Mutating a minibinder against a YpoC-like protein

The target is a YpoC-like domain-containing protein from Bacillaceae.

Target sequence: MGELGKRDSIPSELEHPLFHELIRRNLPIQANDNQEGLFTHEILYFQQMTDGGPWAVAEDSVPPLLKEWEALKVDISSLFNTRNKEEILILMKKGIGLFLQLLYWSNGRPVVLAGLPDVSELSLQPINCQERLGFLLKRPDGFHSFIQLGELIEEQKKRFNTSIAKI

Starting binder: SDEDIELDPEQEAALEAVFEELDARGRSELDWEIIDDAFDRLEDLPFEQRIAVARVVIRRLNRRYAEFLAQ

The two are predicted to dock like this:
């Protein structure tokens, strides 16, 4: 018999104000459920329901993240052009979540939200990622945050592609 | 090269005004209000030009911030 309270609560590794409601809304997640949504694999992993996740096979799991970002970028850009602020925040949370998955999975690690923007333990990251990410987390609905997010994703994509081409 | 974004003289002047404003308000840490105000000056540009100039601004800000952190 599993511990019902553990599966109904956010793992401590995934506690962060920006993502709290999004994660809480999706609990509990069962291991045989469709694993859609941000951080679903991390939730199961930190709940000890799985032994690993997409971070162990980044060459296969990263390209879909980048494809999803390309579609999302178009939608966010349109919202900034029409100045629709409430929808901007919703989509920017998705975009920042995609970047975090890209960042951590390309380092072979599950996303950890607690302690952001400290990412000093990740060897493969954009220049000054901690300060640039901190900027995003404080002002997630800003136009400049949208531009910075795109730069971070592009830089991490290039670094990841270089890292797997060395073979 | 996609890294060789060239600004016309009016865009370059607008960018210089953004950095002059950031410098005038002090820089012990990033000040989000200064950054928001600086980007508001770009909204008179056509949207595609706003994207291009904003990318230049963000890239230069990232470099200046790296130099600040290296002290």
């Amino acid at each position: 018999m599993g511990e019902l309270g553990k599966r109904d609560s956010i793992p401590s590794e995934l506690e962060h104000p920006l993502f709290h409601e999004l994660i809480r809304r999706n609990l509990p997640i069962q291991a045989n459920d469709n694993q859609e949504g941000l951080f679903t694999h991390e939730i199961l992993y930190f709940q000890q329901m799985t032994d690993g996740g997409p971070w162990a096979v980044a060459e296969d799991s990263v390209p879909p993240l980048l494809k999803e970002w390309e579609a999302l970028k178009v939608d966010i850009s349109s919202l900034f052009n029409t100045r629709n602020k409430e929808e901007i925040l919703i989509l920017m949370k998705k975009g920042i979540g995609l970047f975090l998955q890209l960042l951590y999975w390309s380092n072979g690690r599950p996303v950890v939200l607690a302690g952001l923007p400290d990412v000093s333990e990740l060897s493969l990251q954009p220049i000054n990622c901690q300060e640039r990410l901190g900027f995003l987390l404080k002002r997630p609905d800003g136009f400049h945050s949208f531009i910075q997010l795109g730069e971070l994703i592009e830089e991490q994509k290039k670094r990841f592609n270089t890292s797997i081409a060395k073979i | 090269s996609d890294e060789d974004i060239e600004l016309d003289p009016e865009q370059e002047a607008a960018l210089e005004a953004v950095f002059e404003e950031l410098d005038a308000r002090g820089r012990s840490e990033l000040d989000w209000e200064i950054i928001d105000d600086a980007f508001d000056r770009l909204e008179d540009l056509p949207f595609e030009q706003r994207i291009a100039v904003a990318r230049v601004v963000i890239r230069r800000l990232n470099r200046r911030y790296a130099e600040f952190l290296a002290q």

All structures and binding outcomes here are computed predictions, with no measured affinities behind them.

1. Q: How does D36Y + A66V, in the binder's second and third helices, compare with the start? A: Predicted affinity is about level. Binder Asp36 forms a salt bridge with target Arg139 and a hydrogen bond with His144, whereas Tyr36 rests against both. Val66 reaches target Ile127, where Ala66 only grazes Asn128. The added packing may offset the lost polar bonds. The starting design stays.

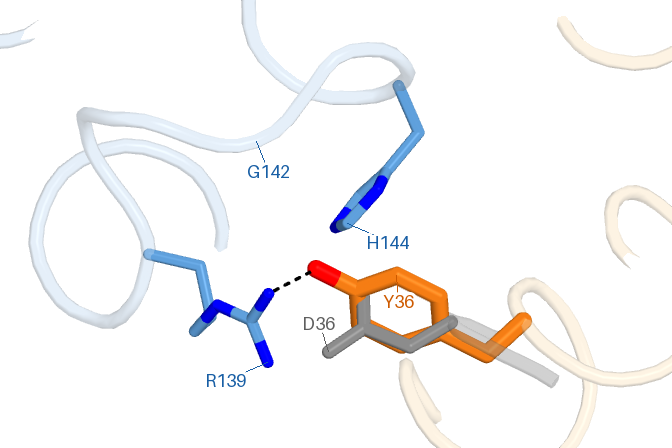
D36Y beside target Arg139, Gly142 and His144, with the old side chain gray, the new one orange and target residues blue. In every panel, a dashed line is a polar contact in that particular model; some don't hold up in repeat predictions, and the text doesn't count them.

2. Q: What does R55I + L61K do in the third helix? A: It ranks better and becomes the best design so far. Binder Arg55 touches target Ile147 and pairs with Glu151; Ile55 simply lies against Glu151. Position 61 has no lasting target contact either way. Elsewhere, binder Trp32 gains target Glu131, Arg132 and His144, while Asp36 loses its hydrogen bond. Better seating of the tryptophan may explain the gain, but neither mutation can be credited alone.

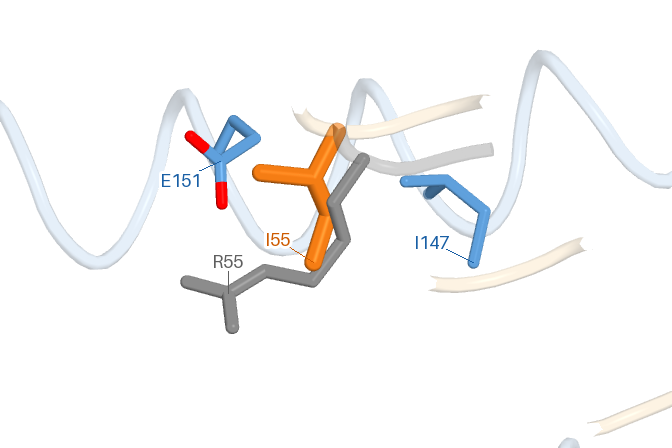
R55I with target Ile147 and Glu151.

3. Q: What happens with W32V, in the second helix? A: Predicted affinity falls. Binder Trp32 spreads across target Glu131, Arg132, Phe135, His144 and Gln148, but Val32 reaches only Phe135 and Arg139. Neighboring Glu33 also loses its hold on the target, including a salt bridge to Lys138. Valine is probably too small to cover the surface under the broad indole ring, and Trp32 stays.

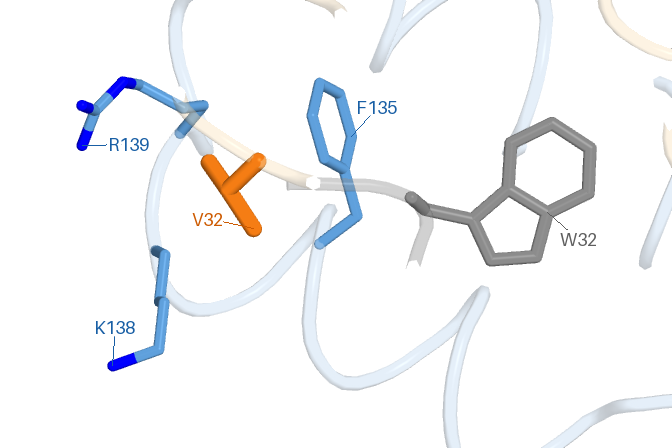
W32V with target Phe135, Lys138 and Arg139, the old binder superimposed on the new pose.

4. Q: How does E33D + I55L fare, with a mutation in each contacting helix? A: It scores below the best design so far and is dropped. Binder Glu33 lies along target Phe135 and Arg139 and pairs with Lys138. The shorter Asp33 pairs with both Lys138 and Arg139 but gives up the packing. Leu55 touches target Ile147 as well as Glu151. Lost cover over Phe135 may be the cost, though the leucine could also contribute.

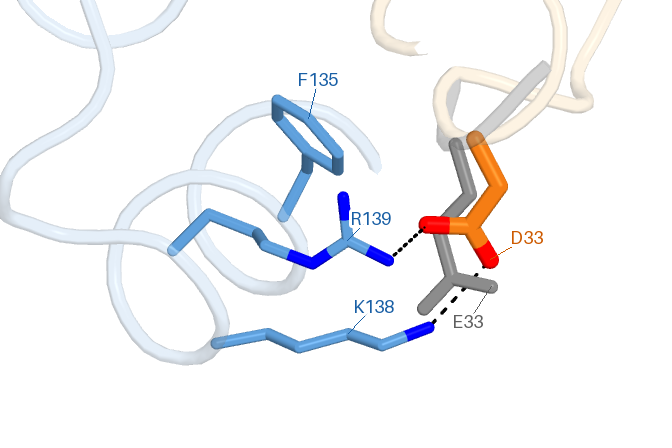
E33D with target Phe135, Lys138 and Arg139.

5. Q: What follows from F47D + R59I, both in the third helix? A: The variant ranks far worse and is rejected. Binder Phe47 normally nestles among target Ser77, Phe80, Asn81 and Phe143, while Arg59 forms a salt bridge with Glu151. The mutant cannot be placed reliably, so its contacts are unknown. Putting a charge in an aromatic patch and removing an ion pair are both plausible causes.

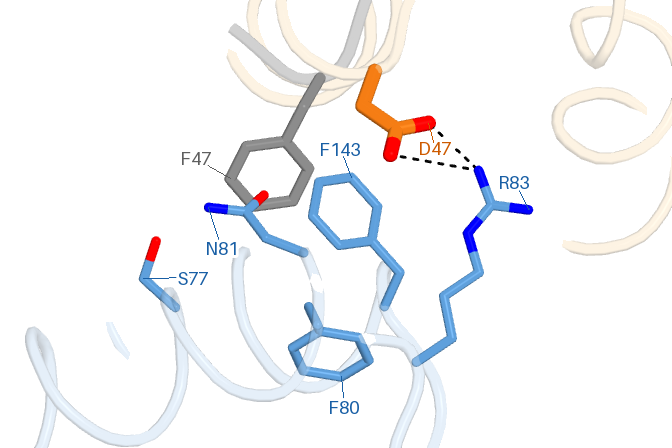
F47D with target Ser77, Phe80, Asn81, Arg83 and Phe143.

6. Q: What is the effect of W32T + E33S, at adjacent second-helix positions? A: The pair is predicted to weaken binding. Of the tryptophan's broad footprint, binder Thr32 retains only target Phe135. Ser33 merely brushes Phe135 and Arg139, without the salt bridge to Lys138, and binder Asp37 loses its pairing with Arg139. These short polar side chains seem to leave the patch underfilled. Neither is kept.

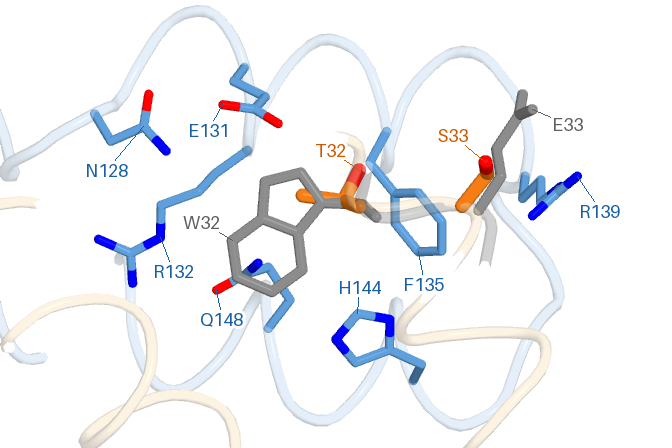
W32T + E33S with target Asn128, Glu131, Arg132, Phe135, Arg139, His144 and Gln148.

7. Q: Where does I51V + I58L, along the third helix, rank? A: Far below the best design so far, which stands. Binder Val51 touches target Phe143 and Ile147 just as Ile51 does, with less bulk. Leu58 keeps target Ile147 and Gln148 but loses the isoleucine's contacts with His144 and Glu151. Binder Trp32 also slips off Gln148. The large drop from such conservative mutations suggests that side-chain shape matters here, though their shares cannot be separated.

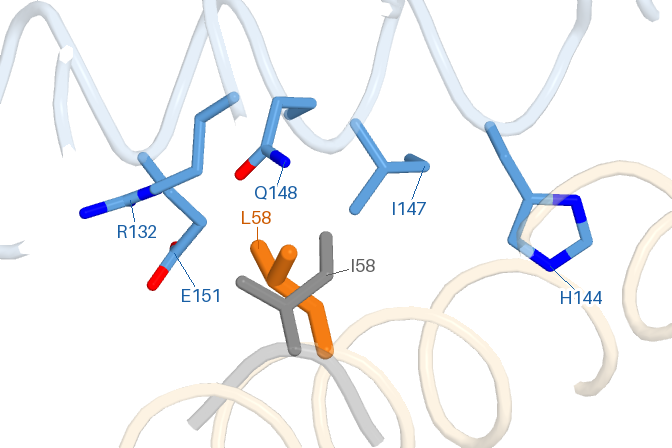
I58L with target Arg132, His144, Ile147, Gln148 and Glu151.

8. Q: What does I51M do on its own? A: It lowers predicted affinity, so Ile51 stays. Binder Met51 meets the same target residues, Phe143 and Ile147, and the contacts do not explain the decline. One possibility is that compact, branched isoleucine fits this hydrophobic surface more snugly than flexible methionine.

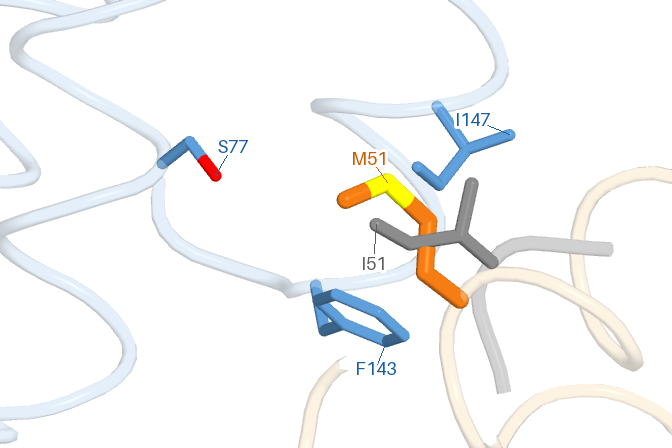
I51M with target Ser77, Phe143 and Ile147.

9. Q: How does F39L, in the second helix, compare? A: It scores above the best design so far and replaces it. Binder Leu39 leans on target His144, as Phe39 does. Around it, binder Asp36 and Asp40 gain hydrogen bonds to His144, while Trp32 and Ile58 lose touch with that residue. The smaller side chain may let the histidine settle differently against the helix.

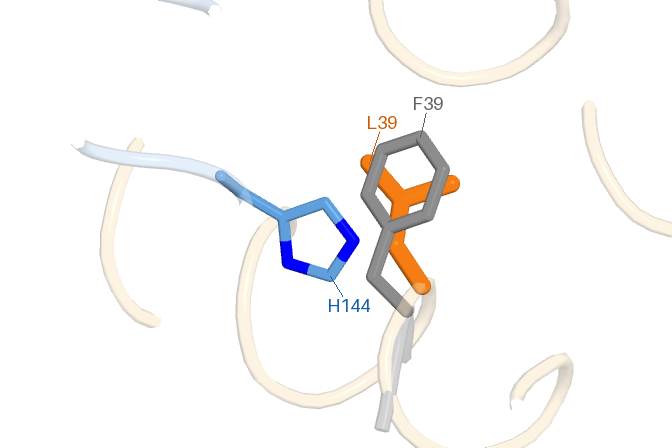
F39L with target His144.

10. Q: What comes of D37K + I51F, in the second and third helices? A: Predicted affinity falls sharply, and the variant is discarded. Binder Asp37 forms a salt bridge with target Arg139; Lys37, now sharing the arginine's charge, makes no lasting contact. Phe51 keeps target Ile147 but loses Phe143, and binder Glu33 comes away from Phe135 and Arg139. Charge reversal, an oversized ring or both could be responsible.

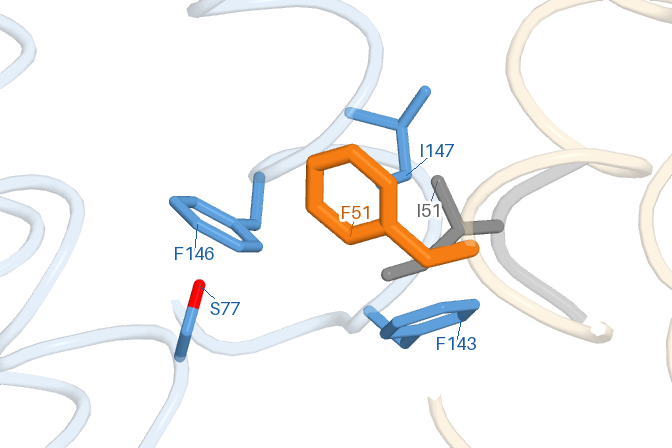
I51F with target Ser77, Phe143, Phe146 and Ile147.

11. Q: How does L39I + R50T do, again in the second and third helices? A: It ranks much worse, and neither mutation carries forward. Binder Ile39 still touches target His144, and Thr50 still touches Phe143 while removing a positive charge near target Arg83. Binder Asp40, however, loses its hydrogen bond to His144. These contacts hardly account for so large a drop. Both new residues branch at the beta carbon, which may suit these helical sites poorly.

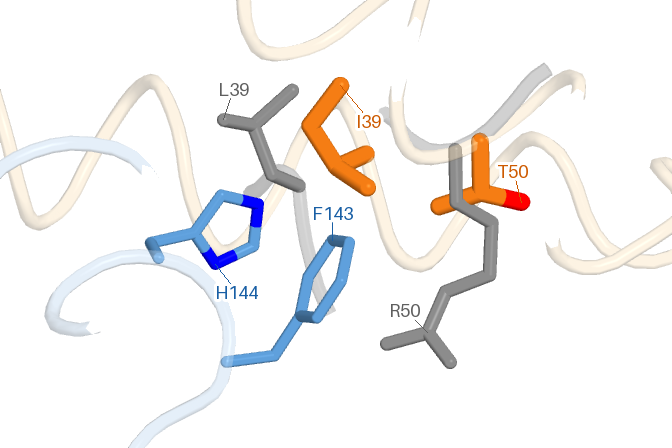
L39I + R50T with target Phe143 and His144.

12. Q: What does E43T do in the loop between those helices? A: The ranking is essentially unchanged, and Glu43 is retained. Binder Glu43 forms a salt bridge with target Arg83 in the starting design but only skims it by now, and Thr43 makes no persistent contact. This position seems to contribute little.

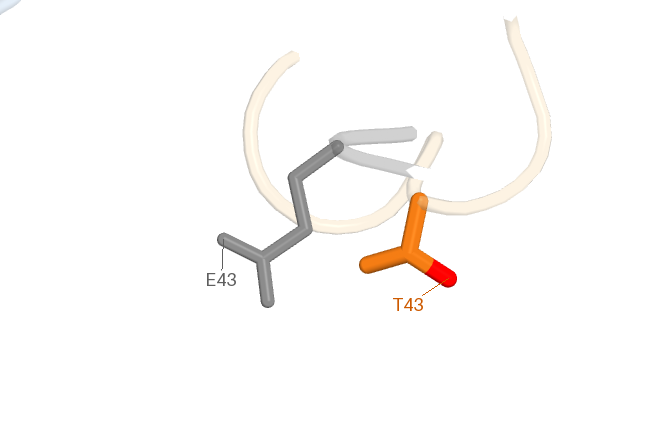
E43T, with no target residue near enough to draw.

13. Q: What results from R27V + Y65R, in a loop and the third helix? A: The variant scores below the best design so far and is set aside. Val27 loses the salt bridge that binder Arg27 makes with target Glu131. Arg65 pairs with Glu131 instead, but abandons the contacts of Tyr65 with target Ile127 and Asn128. Binder Asp37 also parts from Arg139. Relocating the ion pair apparently fails to repay these losses.

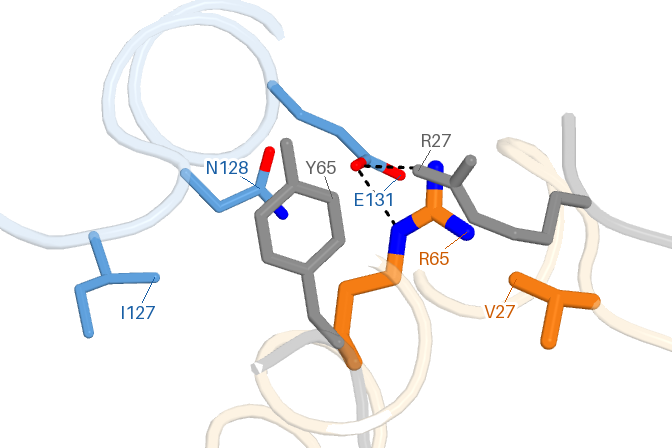
R27V + Y65R with target Ile127, Asn128 and Glu131.

14. Q: How does I51M + I58Y fare in the third helix? A: It is predicted to weaken binding greatly and is not kept. Binder Met51 again preserves the contacts with target Phe143 and Ile147. Tyr58 touches Ile147 and Gln148 but, like Leu58, misses Glu151. Since I51M alone costs less, albeit in an earlier design, the bulky tyrosine probably adds a penalty of its own.

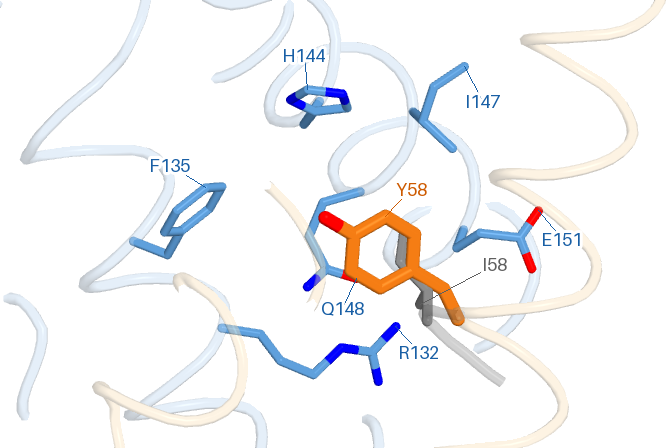
I58Y with target Arg132, Phe135, His144, Ile147, Gln148 and Glu151.

15. Q: What does L30N + D36S do in the second helix? A: Predicted affinity rises, making this the best design so far. Neither Leu30 nor Asn30 holds on to the target. Binder Ser36 sits against target Phe135 and His144, giving up the aspartate's salt bridge to Arg139 and hydrogen bond to His144. Binder Glu33 now pairs with Arg139, Trp32 trades target Gln148 for His144, and Ala54 regains Phe143. A small residue at 36 may allow a closer fit, although Asn30 could also contribute.

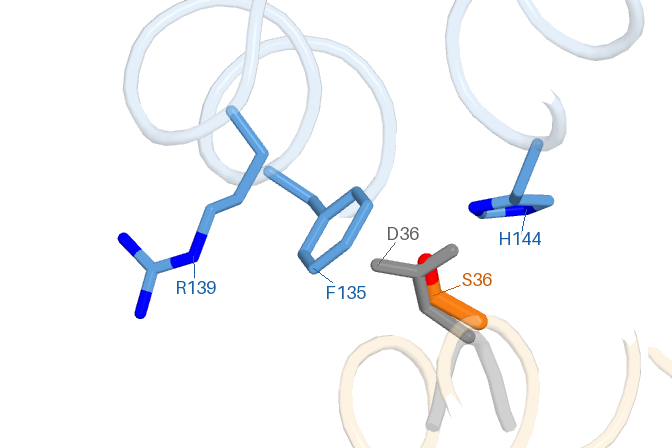
D36S with target Phe135, Arg139 and His144.

16. Q: What does W32V do in this updated design? A: It ranks worse, so Trp32 remains. Binder Val32 keeps target Glu131 and Phe135 but cannot span to Arg132 and His144. A new salt bridge from binder Lys61 to Glu131 appears not to compensate. As in the third variant, the large ring seems to be what this surface favors.

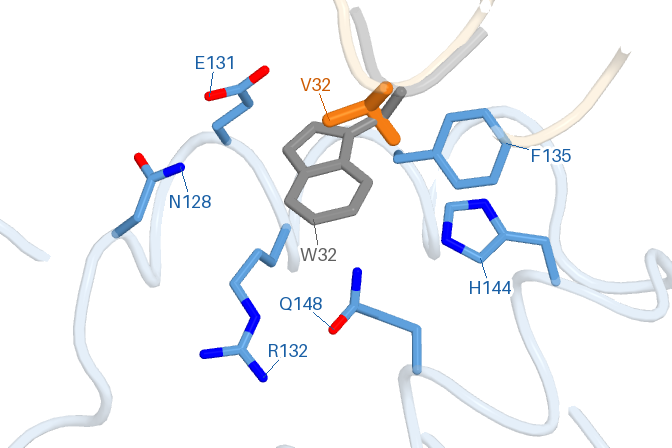
W32V with target Asn128, Glu131, Arg132, Phe135, His144 and Gln148.

The best design overall is variant 15, carrying L30N + D36S + F39L + R55I + L61K. It ranks far better than the start, and its interface is predicted with confidence.

Final binder: SDEDIELDPEQEAALEAVFEELDARGRSENDWEIISDALDRLEDLPFEQRIAVAIVVIRRKNRRYAEFLAQ

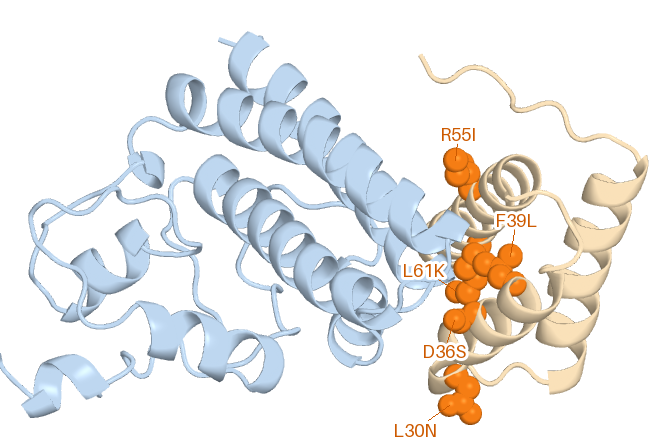
The final complex, with the target pale blue, the binder pale orange and side chains that differ from the start as orange spheres.

On the binder's second helix, the predictions favor a large aromatic at 32, covering target Glu131, Arg132, Phe135 and His144. Beside it, Glu33 supplies both packing against target Phe135 and a charge partner for Arg139. Leucine is preferred to phenylalanine at 39, against target His144, and a small serine is accommodated at 36.

On the third helix, they favor Phe47 in the patch around target Phe80 and Phe143, with Arg50, Ile51 and Ala54 also covering Phe143. Ile51 and Ile58 both meet target Ile147, and every variant replacing either ranks worse. Binder Arg59 pairs with target Glu151, and Tyr65 covers Ile127 and Asn128, though several of these preferences rest on paired mutations.

The predictions argue against shrinking binder residue 32, reshaping the two isoleucines and, less certainly, putting acid at 47 or positive charge at 37. The starting salt bridges from positions 36, 43 and 55 appear dispensable, so this target seems to reward closely fitted side chains more than added ion pairs.